Scientist: This site on the NTF2-related export protein from Bdelloidea mixes charged and polar side chains with a greasy loop, so a binder has to cover nonpolar surface without leaving polar groups stranded.

The target sequence is: MATNTDQQKKSREDADAVENFSKRYYDILDTRRHNVDKFYQAQAKLIWNGIEINGQTEIAKHLVALPPTKHHIYALDFFPMKDLFPDEDTTYQVFVSGAVAYGTPESTTVSKEKRLFSHVFILTVDIISSTWVIANECFRFHE

The starting minibinder, 73 residues long, is: MLEELRKFHKQMMDIEDMADAPNKKYSNKEILKMMEDLLKDFEEYAKKNPSKLTERALISNRTTYESYKEALS

Structure prediction before any mutation:
């Protein structure tokens, strides 16, 4: 196989990995939220609608405290960070737009009304777990 | 050091798998006890082996425990 063909295969594999991570992340938030901490590195930072939340522990607490959700992904784009950080060839910037419906703490049923959102996160591979994790993210509702 | 940190991570993962298994063998109280015992061992290791990587790994294991404690309590 030519070197160009190997680069095309790696790019397709990376695209599949990032897409699968993004879908699994929202699925965990919707169905098994107590497992959400695994998606974050220890020193991760979340900016949630303008509020800074620092660290894996505080991020997980925040997300677990939200009402039941159903996320719908409308668009997903990503860029490798290796052009800026050559030693970071496992780092990607991901842009998501979608909608989320909320329920109440007492109900597993979510509202039919959806809130549009934009979500940006930086993915990298954790050297202890060998899994993809979020290093930084920003989540914001559209009004 | 990395090998030991990966071992602690694997041990916590194994307990999580027991907690999430469809046909659980252990009560919620027993699961939380296993996590607590693991954290005691990890905290002792961290005292003897301080580093930023050890600290980050310990934070991650503590976060897992707190998440399960809230969910299973």
């Amino acid at each position: 196989m030519a070197t160009n063909t190997d680069q095309q295969k790696k790019s397709r594999e990376d695209a599949d990995a990032v897409e699968n991570f993004s879908k699994r992340y929202y699925d965990i938030l919707d169905t098994r939220r107590h497992n959400v901490d695994k998606f974050y590195q220890a020193q991760a930072k979340l900016i949630w609608n303008g509020i800074e939340i620092n660290g894996q522990t505080e991020i997980a607490k925040h997300l677990v405290a939200l009402p039941p959700t159903k996320h719908h992904i409308y668009a997903l784009d990503f860029f490798p960070m290796k052009d800026l950080f050559p030693d970071e060839d496992t780092t990607y910037q991901v842009f998501v737009s979608g909608a989320v419906a909320y329920g109440t703490p007492e109900s597993t049923t979510v509202s039919k009304e959806k809130r549009l959102f934009s979500h940006v996160f930086i993915l990298t591979v954790d050297i202890i777990s060998s899994t993809w994790v979020i290093a930084n993210e920003c989540f914001r509702f559209h009004e | 050091m990395l090998e030991e940190l990966r071992k602690f991570h694997k041990q916590m993962m194994d307990i999580e798998d027991m907690a999430d298994a469809p046909n659980k063998k252990y009560s919620n109280k027993e699961i939380l006890k296993m996590m607590e015992d693991l954290l005691k061992d990890f905290e002792e290791y961290a005292k003897k082996n301080p580093s930023k990587l050890t600290e980050r790994a310990l934070i991650s294991n503590r976060t897992t425990y707190e998440s399960y404690k809230e969910a299973l309590s």

How do they meet?

Colleague: Every structure and effect here comes from computational prediction, with nothing measured. Binder helices 1 and 3 both rest against the target loop carrying I127 and I128. Helix 1 also forms salt bridges with target R32 and K38, while helix 3 runs past target A42, Q43, Q56 and T57 toward H34, N35 and D37. Each substitution is judged against the incumbent, the best design so far.

Scientist: What does L53->I do in helix 3?

Colleague: It is predicted to weaken binding. Binder L53 lies against target I127 and I128. Branching nearer the backbone may spoil that fit, but the variant has no reliable pose to confirm it.

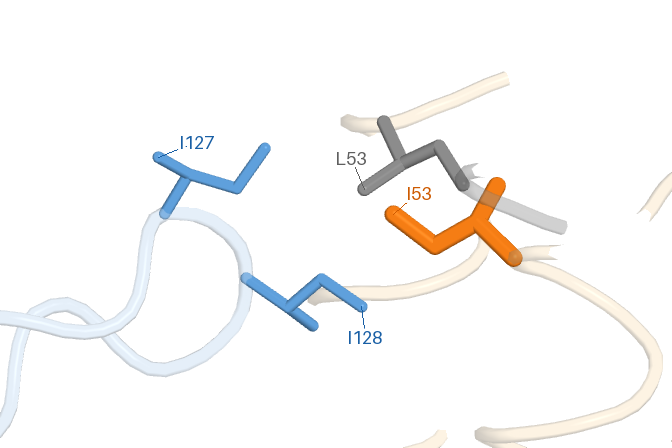
Binder L53->I beside target I127 and I128, with the old side chain gray, the new one orange and target residues blue. These views use one predicted model apiece and draw its polar contacts as dashes; the text follows the consensus of the predictions, so the two can differ.

Scientist: And S67->V, farther along that helix?

Colleague: Computed binding goes up, making this the incumbent. Serine only grazes target H34 and D37, whereas valine packs against both. Its methyl groups probably fill space that serine leaves open.

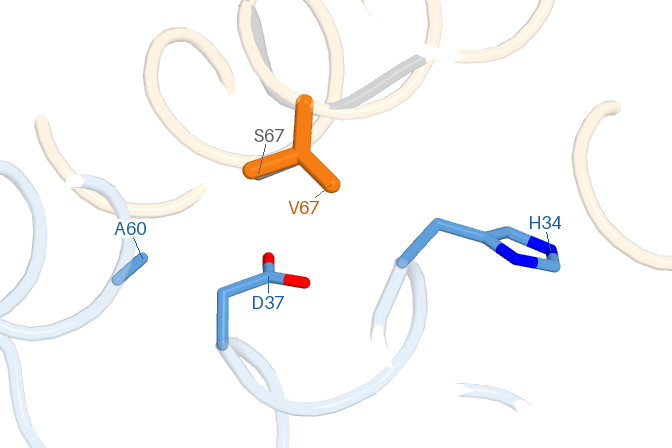
Binder S67->V with target H34, D37 and A60.

Scientist: What about V67->N?

Colleague: It underperforms badly in silico, so valine stays. The variant cannot be placed with confidence, though a polar amide plausibly makes a poor replacement for valine's packing against target H34 and D37.

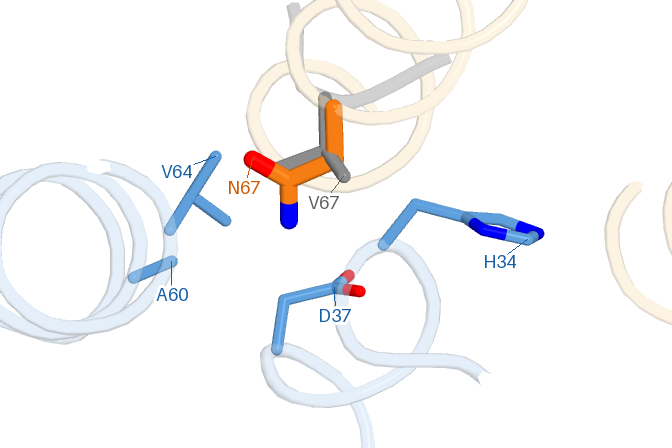
Binder V67->N with target H34, D37, A60 and V64.

Scientist: How does T63->S fare?

Colleague: It is predicted to bind more weakly. Binder T63 nestles against target D37, Q56 and T57 and hydrogen-bonds to T57. Serine loses that bond and the D37 contact, suggesting that threonine's methyl both fills space and orients the hydroxyl.

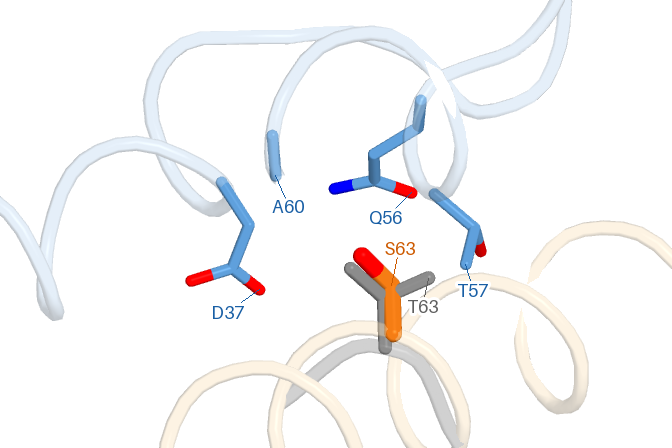
Binder T63->S among target D37, Q56, T57 and A60.

Scientist: What comes of A57->G?

Colleague: Computed binding is essentially unchanged, and the incumbent keeps alanine. Either residue merely brushes target I128. Binder R56 loses its packing against target Q43, at no evident cost.

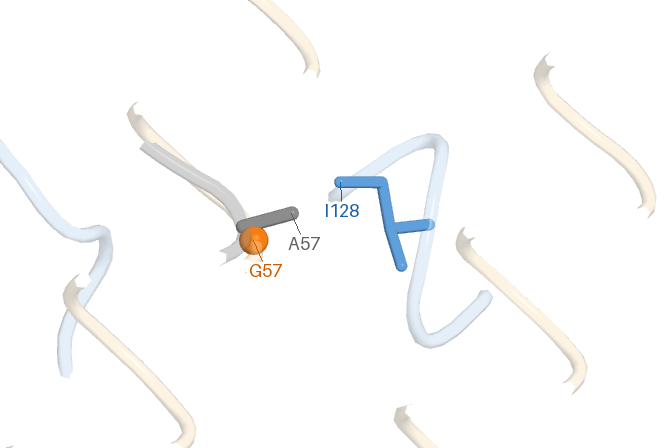
Binder A57->G near target I128.

Scientist: And its neighbour, with R56->D?

Colleague: This step is predicted to strengthen binding greatly, and it joins V67 in the incumbent. Arginine leans on target A42 and Q43. Aspartate keeps the A42 contact and hydrogen-bonds to Q43, probably because its short side chain puts an acceptor at a suitable distance from that amide.

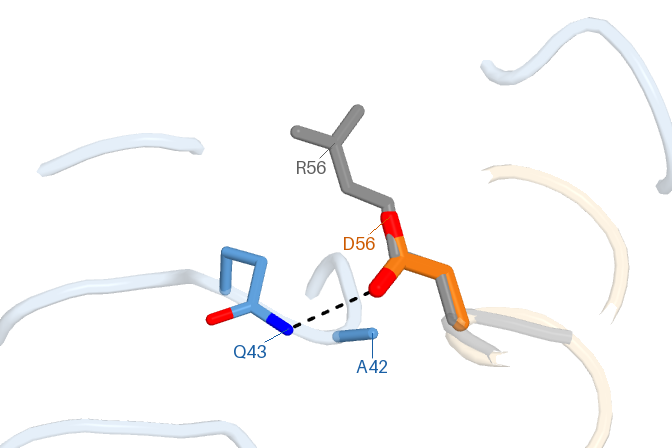
Binder R56->D beside target A42 and Q43.

Scientist: What happens with I59->L?

Colleague: Computed binding goes down. Both isomers touch target A42, so the contacts do not explain the difference.

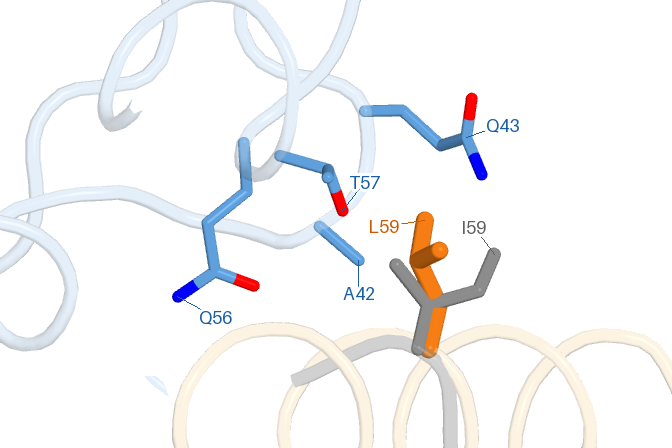
Binder I59->L with target A42, Q43, Q56 and T57.

Scientist: How about D56->E?

Colleague: It underperforms the incumbent in silico. Glutamate contacts target A42 and Q43 but lacks aspartate's hydrogen bond to Q43. Since the charge is the same, the likely issue is the extra length.

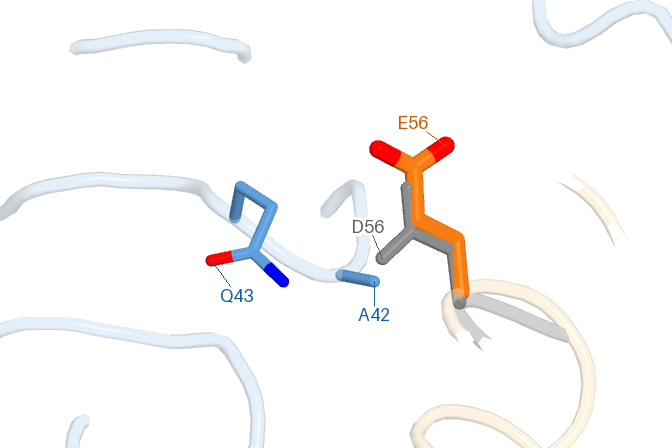
Binder D56->E beside target A42 and Q43.

Scientist: What does T63->S do now that the binder carries D56?

Colleague: Here it is predicted to impair binding severely. Serine hydrogen-bonds to target D37 but gives up threonine's packing and its bond to target T57. Binder A71 also comes away from target H34. In both backgrounds, a hydroxyl alone seems insufficient.

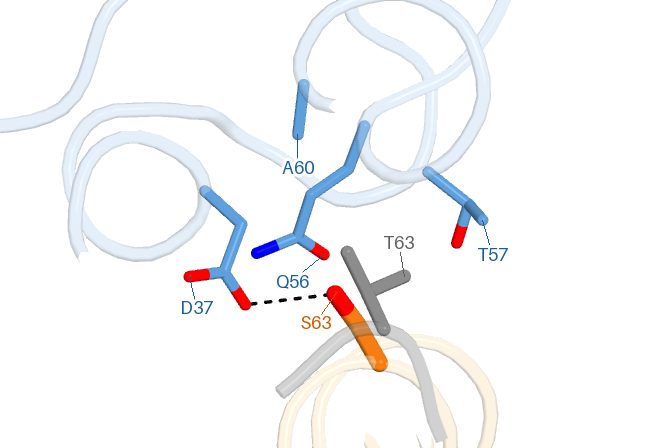
Binder T63->S among target D37, Q56, T57 and A60.

Scientist: And I59->H?

Colleague: Computed binding drops sharply. Histidine retains the contact with target A42 and adds a hydrogen bond to target T57. That bond may not repay the cost of fitting a polar ring where isoleucine sits.

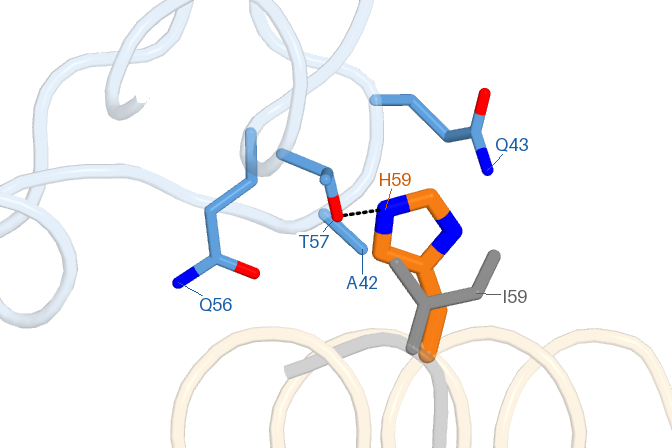
Binder I59->H with target A42, Q43, Q56 and T57.

Scientist: Over in helix 1, what does H9->M do?

Colleague: The variant is predicted to bind more weakly. Histidine rests on target I128 and S129, while methionine scarcely reaches I128. Binder R6 gains a hydrogen bond to that isoleucine's backbone, but binder L53 and V67 lose their packing with target I127 and D37, respectively. The ring may help seat the wider interface.

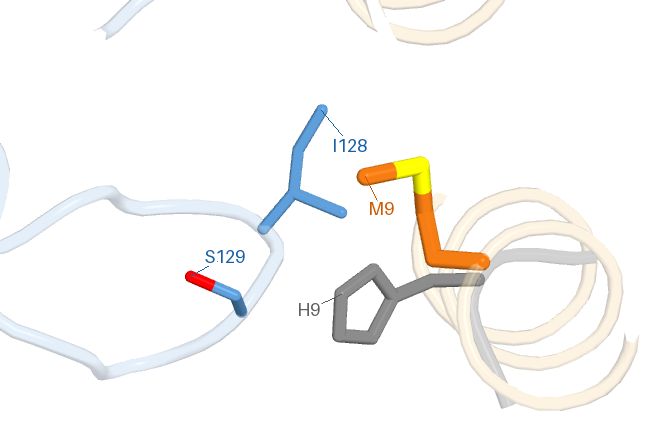
Binder H9->M beside target I128 and S129.

Scientist: What about S60->T, in helix 3?

Colleague: It performs about the same in silico, so serine stays. Both hydroxyls hydrogen-bond to target Q56, and threonine's added packing there brings no apparent gain.

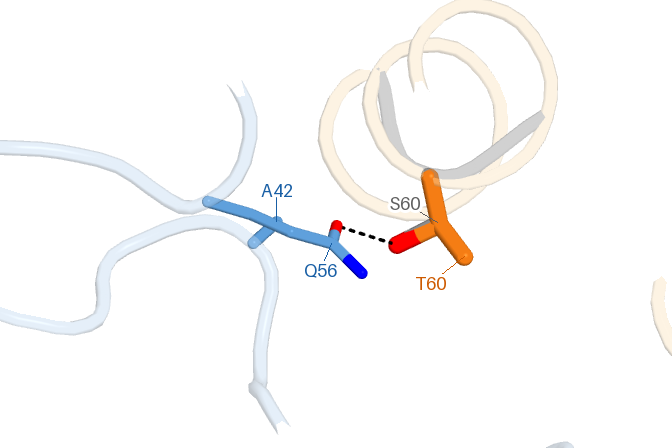
Binder S60->T near target A42 and Q56.

Scientist: How does V67->G compare?

Colleague: It is predicted to weaken binding. Valine's packing against target H34 and D37 dwindles to a faint touch on H34. Glycine may also make the helix less stable.

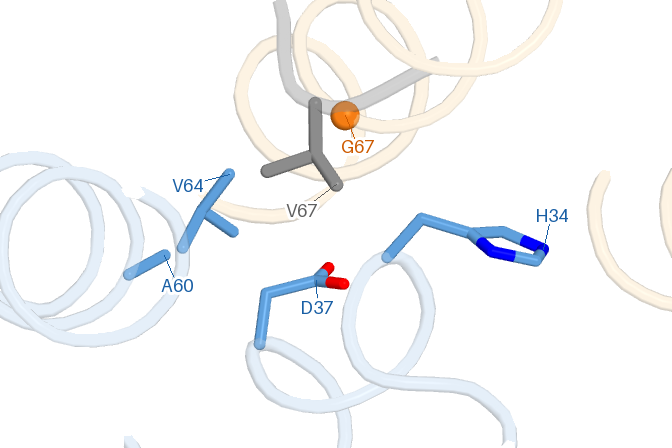
Binder V67->G with target H34, D37, A60 and V64.

Scientist: What follows from I59->Q?

Colleague: Much weaker predicted binding. Glutamine trades the contact with target A42 for a hydrogen bond to target T57, and binder V67 loses its packing with target D37. Taken with leucine and histidine, this suggests that both isoleucine's shape and its nonpolar character matter.

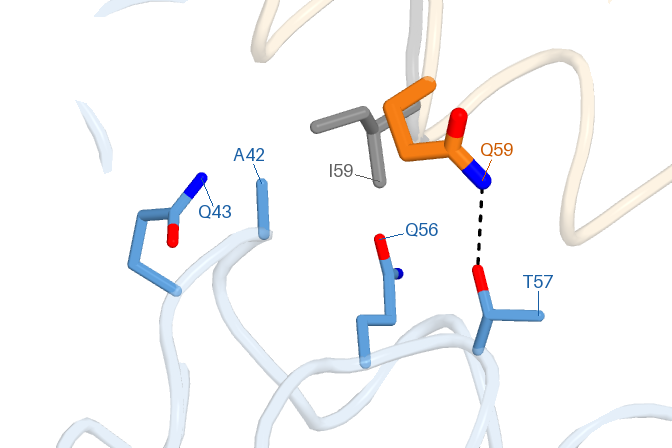
Binder I59->Q with target A42, Q43, Q56 and T57.

Scientist: And V67->R?

Colleague: It underperforms by a wide margin in silico. Arginine forms a salt bridge with target D37, but loses valine's contact with target H34 and brings positive charge close to target K38. Although binder D56 gains packing against target Q43, hydrogen bonds vanish between binder D20 and target H34, and between binder T64 and target D37 and K38. The new ion pair apparently cannot offset the disruption around it.

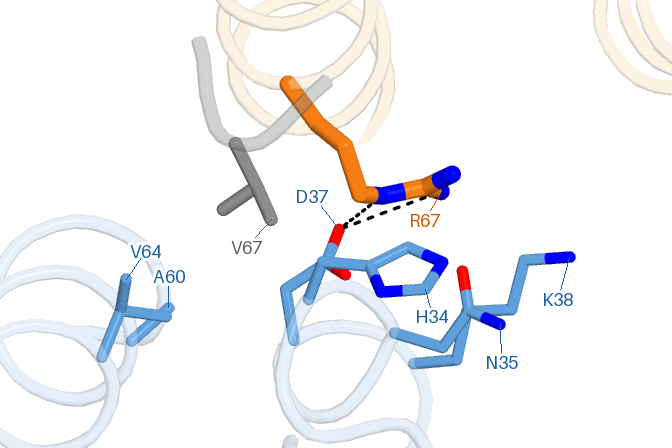
Binder V67->R with target H34, N35, D37, K38, A60 and V64.

Scientist: What does E16->T do in helix 1?

Colleague: It is predicted to improve binding and becomes the incumbent. Glutamate's salt bridge with target K38 gives way to a hydrogen bond and packing against the same lysine, while binder T64 loses its own bond to it. Close contact from a short side chain may suit this spot better than a flexible charge pair.

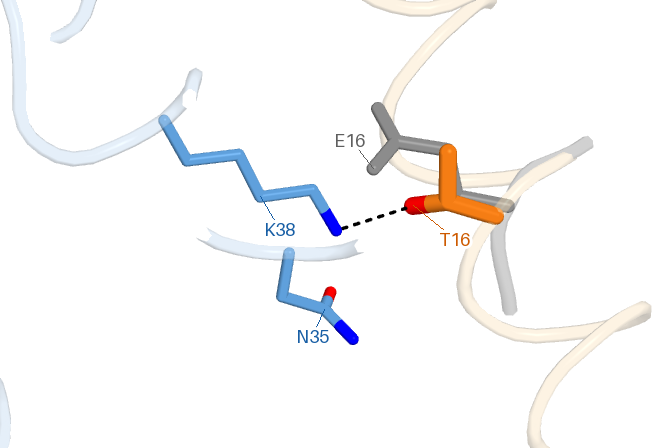
Binder E16->T beside target N35 and K38.

Scientist: And D20->G, a turn along?

Colleague: Computed binding falls steeply, so aspartate stays. Binder D20 packs and forms a salt bridge with target R32, and hydrogen-bonds to target H34 and N35. With glycine the binder takes a different pose, in which that residue only skims target K45, I47 and N54. The aspartate probably helps fix the binder's orientation.

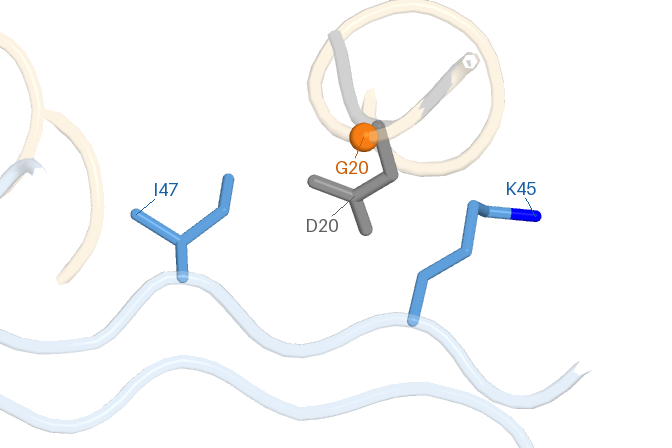
Binder D20->G near target K45 and I47, with the old binder laid onto the new pose.

Scientist: Which design ranks highest overall?

Colleague: The one carrying S67->V + R56->D + E16->T. It is predicted to bind far more tightly than the start, and its interface is modelled with confidence.

Its sequence is: MLEELRKFHKQMMDITDMADAPNKKYSNKEILKMMEDLLKDFEEYAKKNPSKLTEDALISNRTTYEVYKEALS

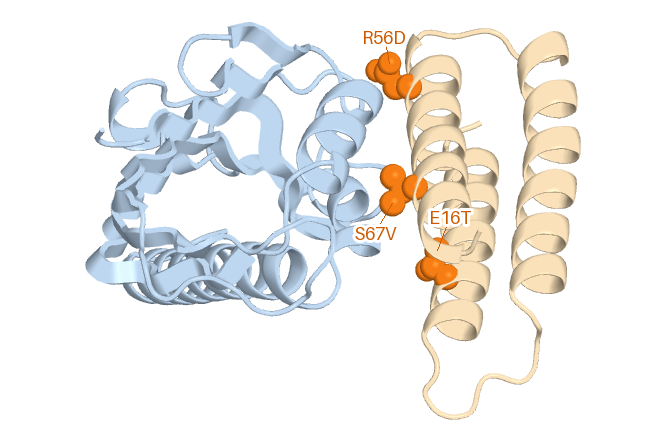
The whole final complex, with the target pale blue, the binder pale orange and side chains that differ from the start as orange spheres.

Scientist: So what does this target want from a binder?

Colleague: On binder helix 3, the predictions favor compact, branched side chains: I59 against target A42, T63 bonded to target T57, and V67 against target H34 and D37. They also favor short polar residues, with binder D56 meeting target Q43, binder T16 meeting target K38, and binder D20 engaging target R32, H34 and N35. Binder H9 and L53 are preferred over the alternatives tried at the target's I128 loop, while binder positions 57 and 60 tolerate the small changes made there. Binder L2, L5, R6, M13, T64, Y68 and A71 also line the interface, but their preferences are untested.

The predictions argue against trimming binder D20, T63 or V67, lengthening D56, or putting polar side chains at binder positions 59 and 67. An added hydrogen bond or salt bridge appears to help only when the side chain making it also fits its surroundings.